The starting design was a 123-residue nanobody, modelled with its CDRs and part of its framework lying against an acylphosphatase from Mariprofundus.

The target sequence was: MSCLLLRIRGRVQGVGFRYYTQAQARMLGITGWVRNMPDGSVETCICGDAEQLASMQAWLAHGPATAHVDHVEVCPAPAQTPSPDFTIT

The starting nanobody was: QVQLQESGGGLVQAGSSLRLACAATGSFGSRVIPGWYRQAPGKQRGMVAIIANRNIRIYADSVKGRFTISRDNAKNTVYLQMNSLKPEDTATYYCHAIQRPGGMQPGGSPQYWGQGTQVTVSS

Predicted starting complex, target first:
């Protein structure tokens, strides 16, 4: 069980990105959170096993059909999330 | 069903280049999204490069400017050109493909992994 912190840039706000991210995470068994950032990007913490994280990263690089992802930055998460769920914050 | 087979790994000195290839069989032409991942001993499997929407290429920061992902649709093959290799690039490299979803689908999108190819970079 590991966590990743991702910053996602592009046309990713106002297009349902956070809600689809939550739905996808729940389907895959990923825990963590997702939020809009003031600079127009989306930030998400995803926690799971290696295959869950690989699946989620691949999905996040495309997002929902309404989004257009230009860049994904992958950072180490500083701590695991305590939540057993995936929340929009 | 998609089957993936990697090739091109090996033992090289730091500063060298390698080109990995991932050949796909089966119904690969049905909208799969290809990528390369790697796993070093004691570390989790992580993204190296993927070809996203509209052929946008996304790279891990640790490989930007050194690695290039490409695809040849006629050969049903995805490549990873690795230049200026460093010892920290040592890992098993896996080819990955995920079926492109048309939206939210019950049960998620099918994913496919290759067997992996070892890349070892000596100092």
């Amino acid at each position: 069980m590991s966590c990743l912190l991702l910053r996602i840039r592009g046309r990713v706000q106002g297009v349902g990105f956070r809600y689809y991210t939550q739905a996808q995470a729940r389907m895959l068994g990923i825990t963590g959170w997702v939020r809009n950032m003031p600079d127009g990007s989306v930030e998400t913490c995803i926690c799971g096993d290696a295959e869950q994280l690989a699946s989620m990263q691949a999905w996040l690089a495309h997002g929902p059909a309404t989004a257009h992802v230009d860049h994904v930055e992958v950072c180490p998460a500083p701590a695991q999330t305590p939540s057993p769920d995936f929340t929009i914050t | 069903q998609v089957q993936l087979q990697e090739s091109g790994g090996g033992l090289v000195q730091a500063g060298s280049s390698l080109r990995l290839a991932c050949a796909a069989t089966g119904s690969f032409g049905s909208r799969v999204i290809p990528g390369w991942y790697r796993q070093a001993p004691g570390k989790q499997r992580g993204m190296v490069a993927i070809i996203a929407n509209r052929n946008i290429r996304i790279y891990a920061d640790s490989v930007k400017g050194r690695f290039t992902i490409s695809r040849d649709n006629a050969k049903n093959t995805v490549y990873l050109q690795m230049n200026s290799l460093k010892p920290e690039d040592t890992a098993t490299y896996y080819c990955h493909a995920i079926q492109r979803p048309g939206g939210m689908q019950p049960g998620g999108s099918p994913q496919y992994w290759g067997q992996g190819t070892q890349v070892t970079v000596s100092s």

Numbering runs sequentially along each chain, with no antibody scheme applied. Every structure and every effect on binding described here was computed, and none was measured.

The nanobody sat mainly along one target helix, with Y37 and W113 on target A54, Q111 on target S55, I50 on target A61, and I33 and N53 on target H62. In CDR2, R54 and I58 reached H68 and V72 of the adjoining target strand, while M104 in CDR3 met target Y20 and A23. Framework Q44 hydrogen-bonded to target S2, and D61 lay near the like charge of target E73.

The first variant was I56F/I58V/P101Y. I58 had packed on target V72, while I56 only grazed target V69 and D70, and P101 target W59. It underperformed the start in silico and could not be placed with confidence. The added aromatic bulk may have been hard to accommodate, but no replacement was isolated.

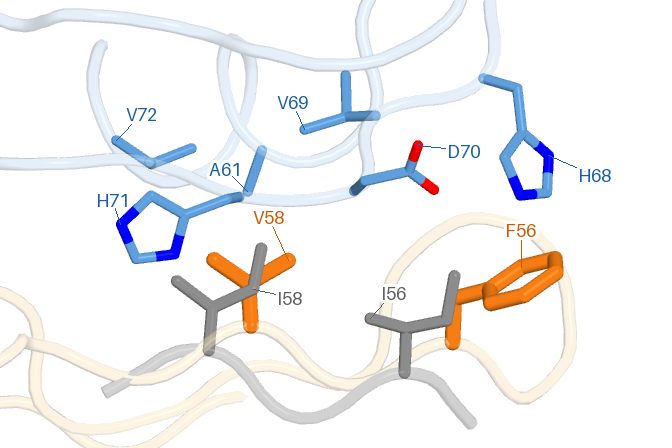
I58V and I56F near target V69, D70 and V72, with old side chains gray, new ones orange and target residues blue. Only one of the repeated predictions is pictured each time, with dashes for its possible hydrogen bonds; the description keeps to bonds found in a majority of the models.

I58F/G108I/Q111L replaced the residue resting on target V72, a glycine skimming target M27, and the glutamine bonded to target S55. The combination was predicted to diminish binding, and no reliable pose emerged. Leucine cannot make that side-chain hydrogen bond, though crowding at the other positions was also possible.

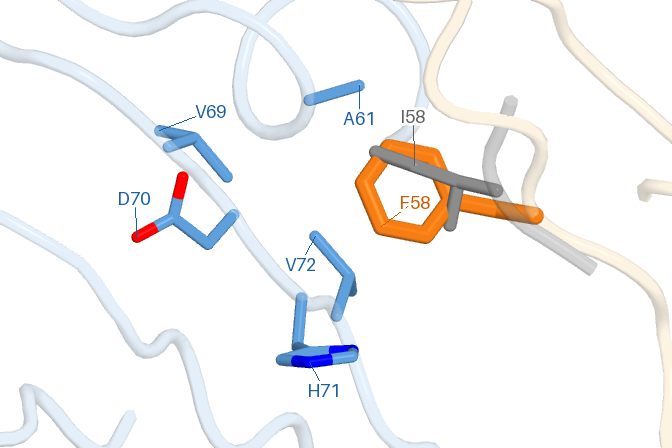
I58F beside target A61, V69 and V72.

In N53D/R54K/Q111I, the original residues had touched target H62, H68 and S55, respectively. This variant was predicted to destabilize the complex. Its placement was uncertain, so the effects of the new negative charge, the shorter basic residue and the lost amide could not be separated.

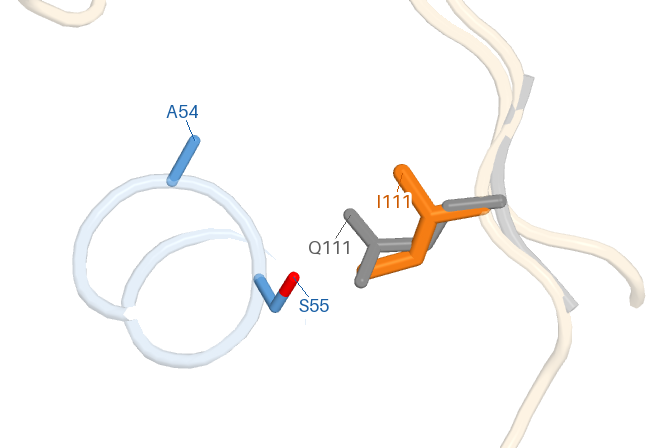
Q111I, overlaid on the earlier pose, near target A54 and S55.

S109G removed a CDR3 side chain that had no consistent contact with the target. It outperformed the start in silico by a wide margin and became the working design. The glycine made no steady contact either, but the pose shifted, bringing I50 onto target Q57, I56 onto target V72 and P106 onto target M27. Glycine allows backbone angles that serine disfavors, so the loop had probably found a better way to settle.

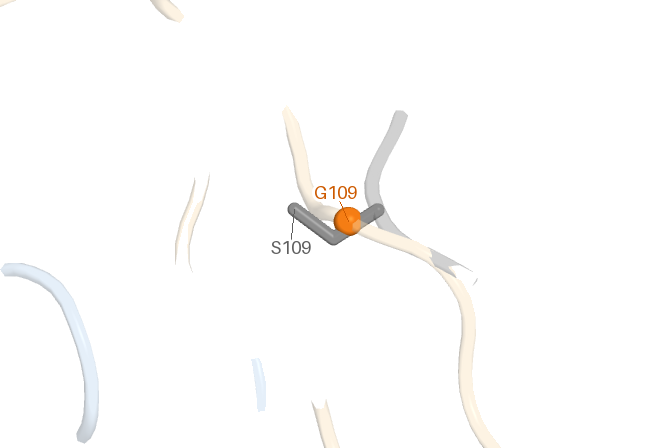
S109G, with the old binder overlaid on the new pose and no target residue near enough to draw.

Next came A52W/I98V/R100Y. A52 had brushed target A61 and H62, I98 had packed on target S55, and R100 had both packed on and hydrogen-bonded to target H62. Predicted binding diminished sharply, and the model found no convincing arrangement. Tryptophan may have been too large so close to the helix, although losing the arginine could also have mattered.

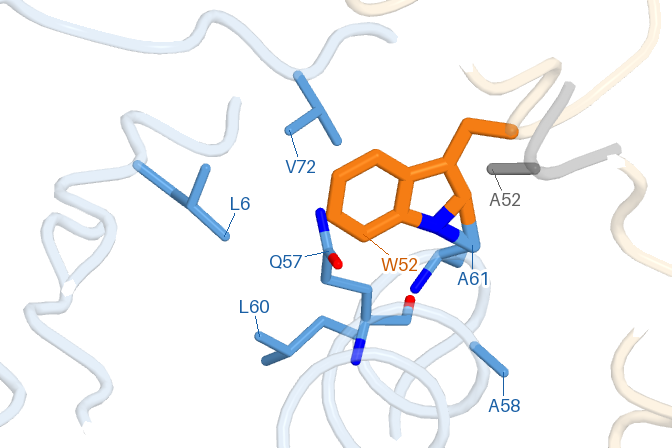
A52W among target Q57, A58, L60 and A61.

G108L put a side chain where the glycine had lightly touched target L28 and S55. On its own, it was predicted to destabilize the complex severely, leaving no dependable pose. Either there was too little room for leucine or the loop needed glycine's flexibility here.

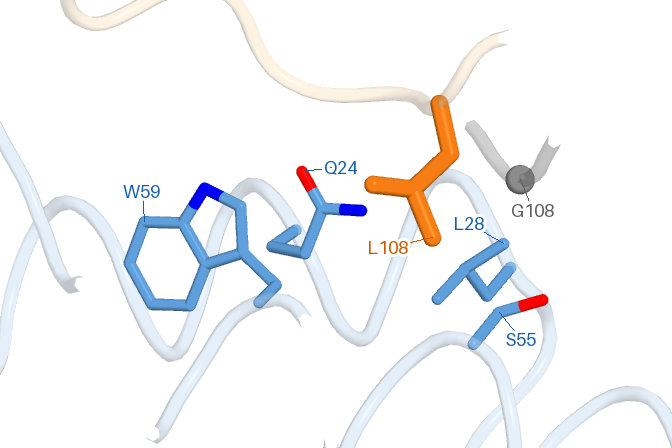
G108L near target Q24, L28, S55 and W59.

G29S/N53K/I56L changed a CDR1 glycine with no steady target contact, an asparagine at the fringe of target A61 and H62, and an isoleucine lying on target V69, D70 and V72. It was predicted to boost binding and was carried forward as the working design. K53 packed on target H62, L56 kept target V69 and D70, and S29 remained uninvolved. Elsewhere, I33 and Y37 settled on target H62 and A54, while I50 left target Q57. Lysine's long aliphatic stem may have suited the histidine ring, but the credit belonged to the set.

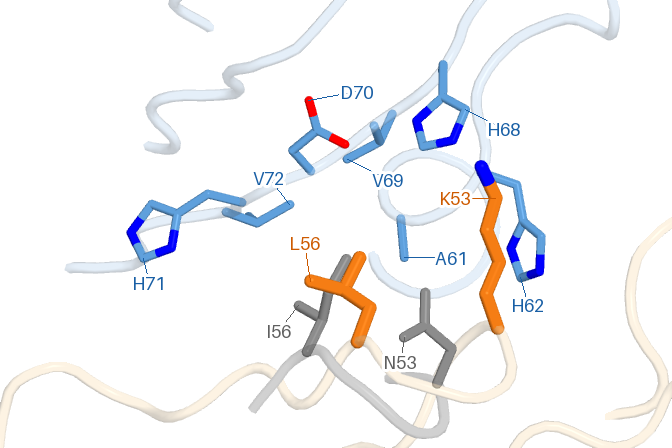
I56L and N53K near target H62, V69, D70 and V72.

I98L exchanged the isoleucine on target S55 for its isomer. Predicted binding was essentially unchanged, and the working design kept I98. Leucine packed on target A58 and W59 instead, and Y37 gained a hydrogen bond to the backbone of target A54, but Q44 lost its hold on target M1, G48 and D49. The gains and losses apparently cancelled.

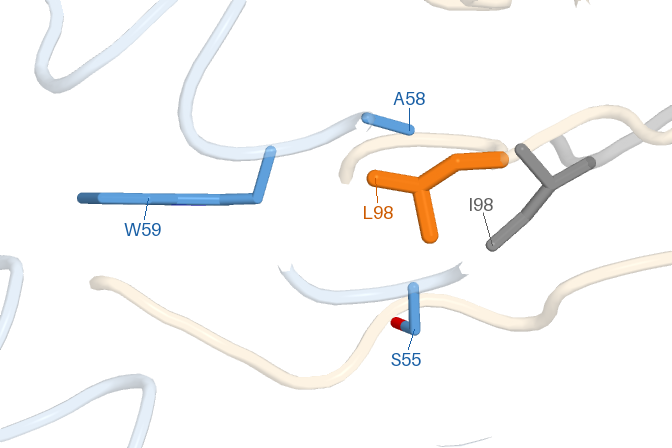
I98L beside target S55, A58 and W59.

In L56N/Y59V/Q111M, L56 had rested on target V69 and D70, Y59 had grazed target V74, and Q111 had hydrogen-bonded to the side chain and backbone of target E51. The variant underperformed badly in silico. In a shifted pose, N56 bonded to the backbone of target V69, V59 had no steady partner, and M111 packed on target S55. Giving up both the leucine packing and the E51 bonds probably cost more than these contacts returned.

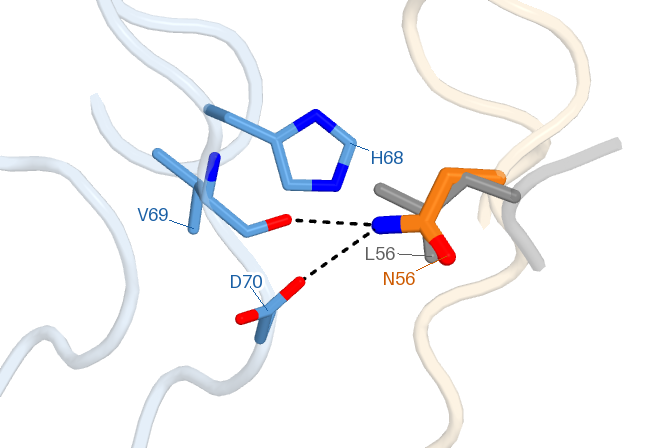
L56N near target H68, V69 and D70, with the old binder overlaid on the new pose.

L56Y/R100T/Q111H altered the same leucine and glutamine, together with the arginine lying on target H62. It was predicted to destabilize the complex greatly, and no pose could be trusted. Disturbing the strand contact and both ends of the helix at once may have left too little to anchor the nanobody.

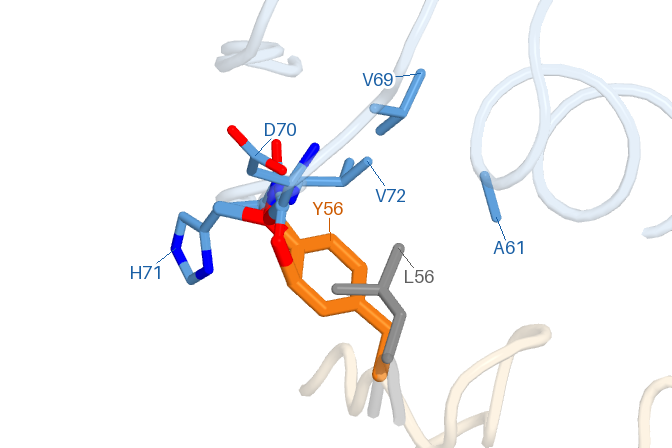
L56Y near target V69, D70 and V72.

For A52G/H96N/G107P, A52 had been in marginal contact with target A61 and H62, H96 with target A54, and the G107 backbone had hydrogen-bonded to target Q24. A large drop in binding was predicted. P107 packed on target M27 and L28 but lost that bond, and neither G52 nor N96 held a steady contact. Proline lacks an amide hydrogen and stiffens the backbone, which may have hurt this glycine-rich loop. Easing the charge clash between D61 and target E73 evidently did not compensate.

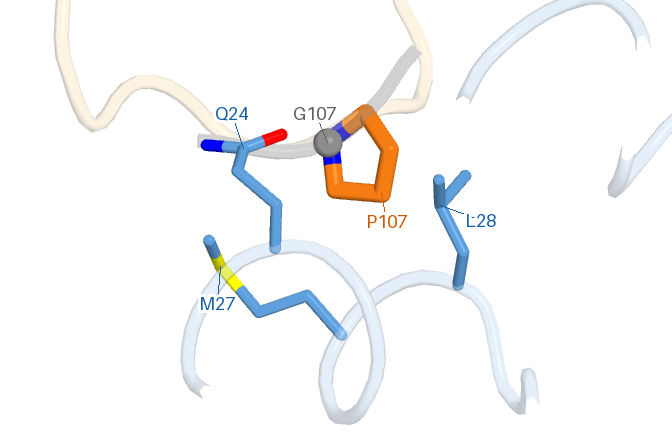
G107P beside target Q24, M27 and L28.

I50F/P101G/P106G replaced an isoleucine that only just reached target Q57 and A58, a proline without steady contacts, and a proline packed on target M27. Predicted to stabilize the complex, it became the new working design. F50 spread over target Q57, A58 and A61, whose small alanines presumably left room for a flat ring. G101 had no steady contact and G106 only skimmed target W59. However, Q105 now packed on target Y20 and P64 and bonded through its backbone to target W59, while G107 released target Q24. Better helix coverage and a freer loop could both have contributed.

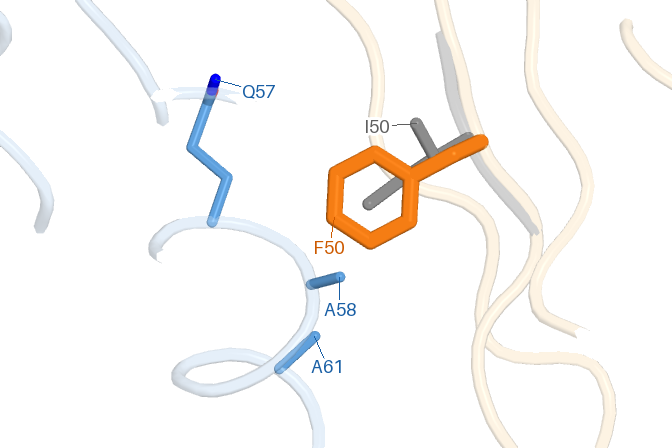
I50F against target Q57, A58 and A61.

R54I removed an arginine that had packed on target H68 and hydrogen-bonded to it and to the backbone of target V69. The variant performed about as well as the working design in silico and was not adopted. I54 made no steady contact, but K53 picked up the bond to target V69, which may explain why such a well-connected arginine seemed dispensable.

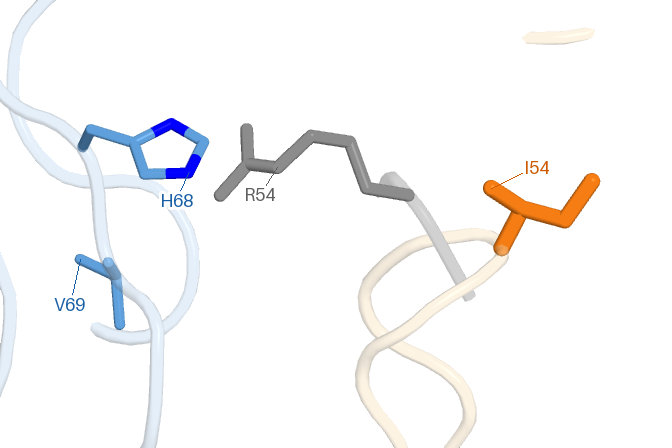
R54I near target H68 and V69.

I33A/F50Y/L56V changed the isoleucine on target A58 and H62, the phenylalanine on the helix, and the leucine on target V69 and D70. It was predicted to diminish binding substantially. The pose moved, and Y50 packed on target A61 and H62 and bonded to the A61 backbone. A33 scarcely reached target H62, and V56 lost the strand. Shortening both aliphatic residues probably eroded the packing, and the new hydroxyl may have favored a different seating.

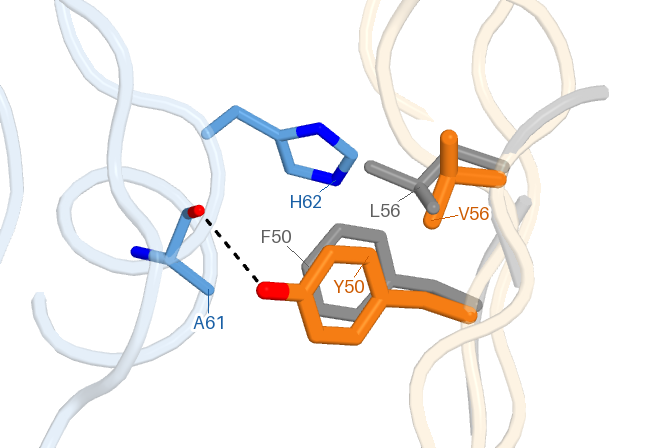
F50Y and L56V with target A61 and H62, the old binder overlaid on the new pose.

In I33L/Y59L/I98F, I33 had covered target A58 and H62, Y59 had brushed target V74, and I98 had sat on target S55. This variant fell far short of the working design in silico. L33 kept the same partners, L59 had none, and F98 extended across target S55, A58 and W59. Meanwhile, K53 and R54 lost hydrogen bonds to target H62 and H68, and Q105 left target P64. The ring may have wedged its neighbors away, though the contacts did not clearly explain so large a loss.

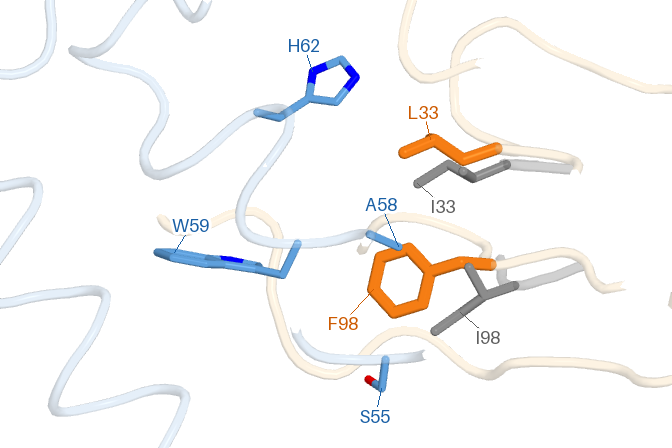
I98F and I33L beside target S55, A58, W59 and H62.

I58V trimmed the isoleucine that packed on target V72. No appreciable change in binding was predicted, and I58 was retained. Valine still reached target V72, suggesting that the smaller branched side chain sufficed, although Q111 and W113 each lost a contact with target E51.

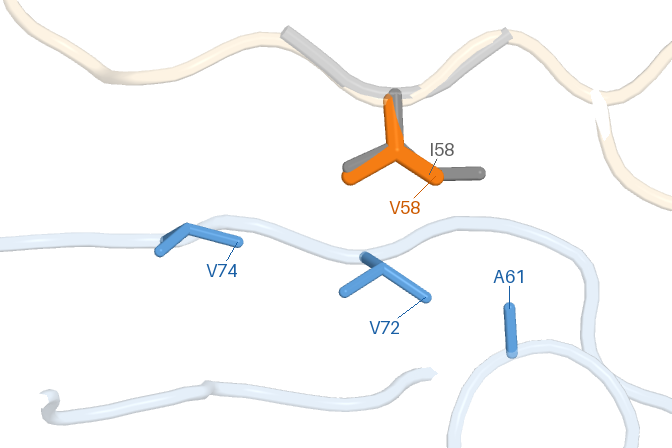
I58V near target A61, V72 and V74.

I33T/L56R/Y59R put polar side chains in place of the residues on target A58 and H62, on target V69 and D70, and at the edge of target V74. The predicted result was a strongly destabilized complex. T33 hydrogen-bonded to target H62, and R56 bonded to target H68 and V69 and formed a salt bridge with target D70, while R59 found no steady partner. The pose shifted, however, pulling Y37 off target A54 and Q44 off target M1. Polar bonds must repay the cost of shedding water, and these apparently did not make up for the lost packing.

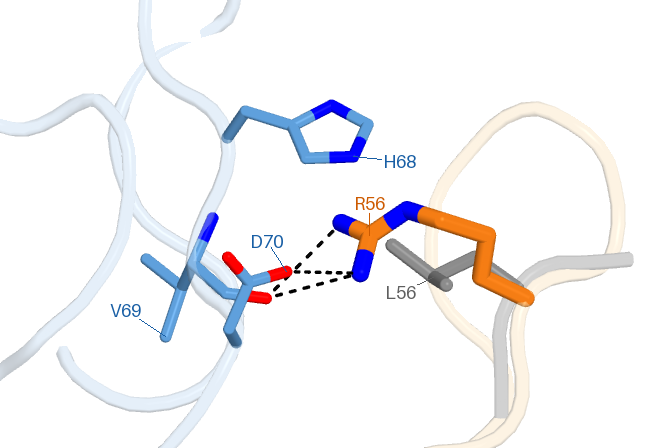
L56R near target H68, V69 and D70, with the old binder overlaid on the new pose.

R54Y/L56T/I58S replaced the CDR2 residues lining the target strand from H68 to V72. It underperformed markedly in silico, with no credible pose. Since the arginine had been replaceable on its own, the likelier cause was the loss of hydrophobic surface at binder positions 56 and 58.

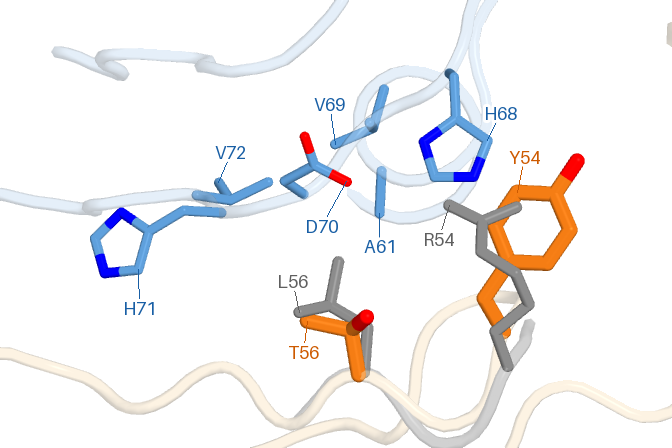
L56T and R54Y, overlaid on the earlier pose, near target H68, V69, D70 and V72.

In R54G/I98L/Q105G, R54 had engaged target H68 and V69, and I98 target S55. Q105 had packed on target Y20 and P64 and hydrogen-bonded to target W59 and A65. The variant was predicted to diminish binding. G54 made no steady contact, L98 moved to target A58 and W59, and G105 kept only the backbone bond to target W59. Because I98L and R54I had each been neutral, losing the glutamine side chain was a plausible cause, though glycine at 54 was never tried alone.

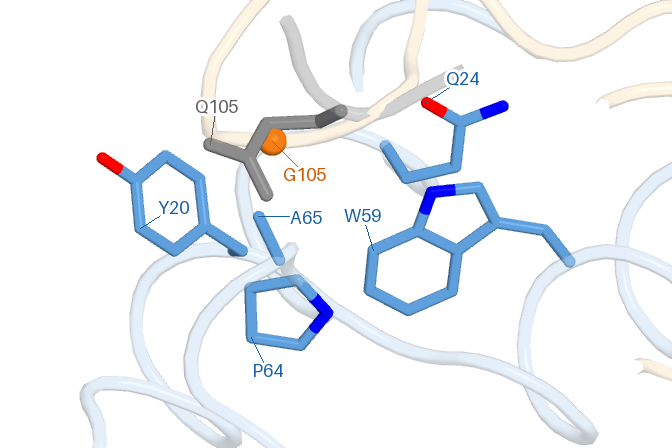
Q105G among target Y20, W59, P64 and A65.

The best design overall was the one produced by I50F/P101G/P106G, which also carried S109G and G29S/N53K/I56L. It far outperformed the start in silico, and its interface was predicted with confidence.

Its sequence was: QVQLQESGGGLVQAGSSLRLACAATGSFSSRVIPGWYRQAPGKQRGMVAFIAKRNLRIYADSVKGRFTISRDNAKNTVYLQMNSLKPEDTATYYCHAIQRGGGMQGGGGPQYWGQGTQVTVSS

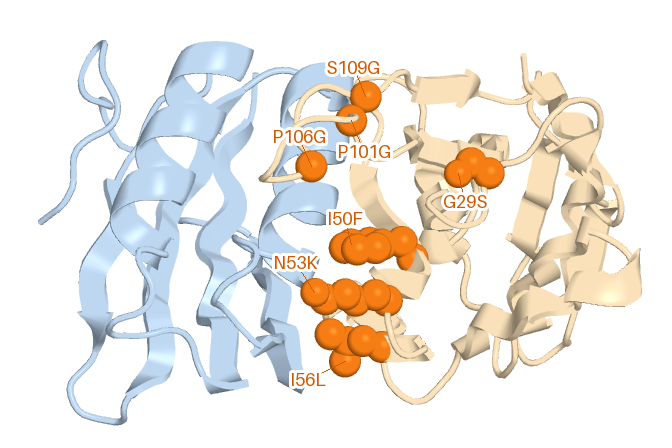
The final complex, with the target pale blue, the binder pale orange and side chains that differ from the start shown as orange spheres.

Overall, the predictions favored close, largely nonpolar coverage of the target helix from E51 to H62. Binder F50 lay across target Q57, A58 and A61, I33 on A58 and H62, and Y37 and W113 on A54, with the long side chains of K53 and R100 against H62. Isoleucine or leucine served at binder position 98. Along the target strand, the preference was for aliphatic residues, with leucine at binder position 56 and isoleucine or valine at 58, while R54 could give way to isoleucine. Glutamines held the edges, with Q111 at target E51, Q105 at target Y20, P64 and A65, and Q44 at the target's N terminus.

The models also favored a flexible CDR3, most clearly through glycine at 109 and the retention of glycine at 108. They argued against a bulky residue at 108 and, less firmly because the replacements came in groups, against replacing Q111 or A52, placing proline at 107, or exchanging the packing at binder positions 33, 56 and 58 for polar contacts.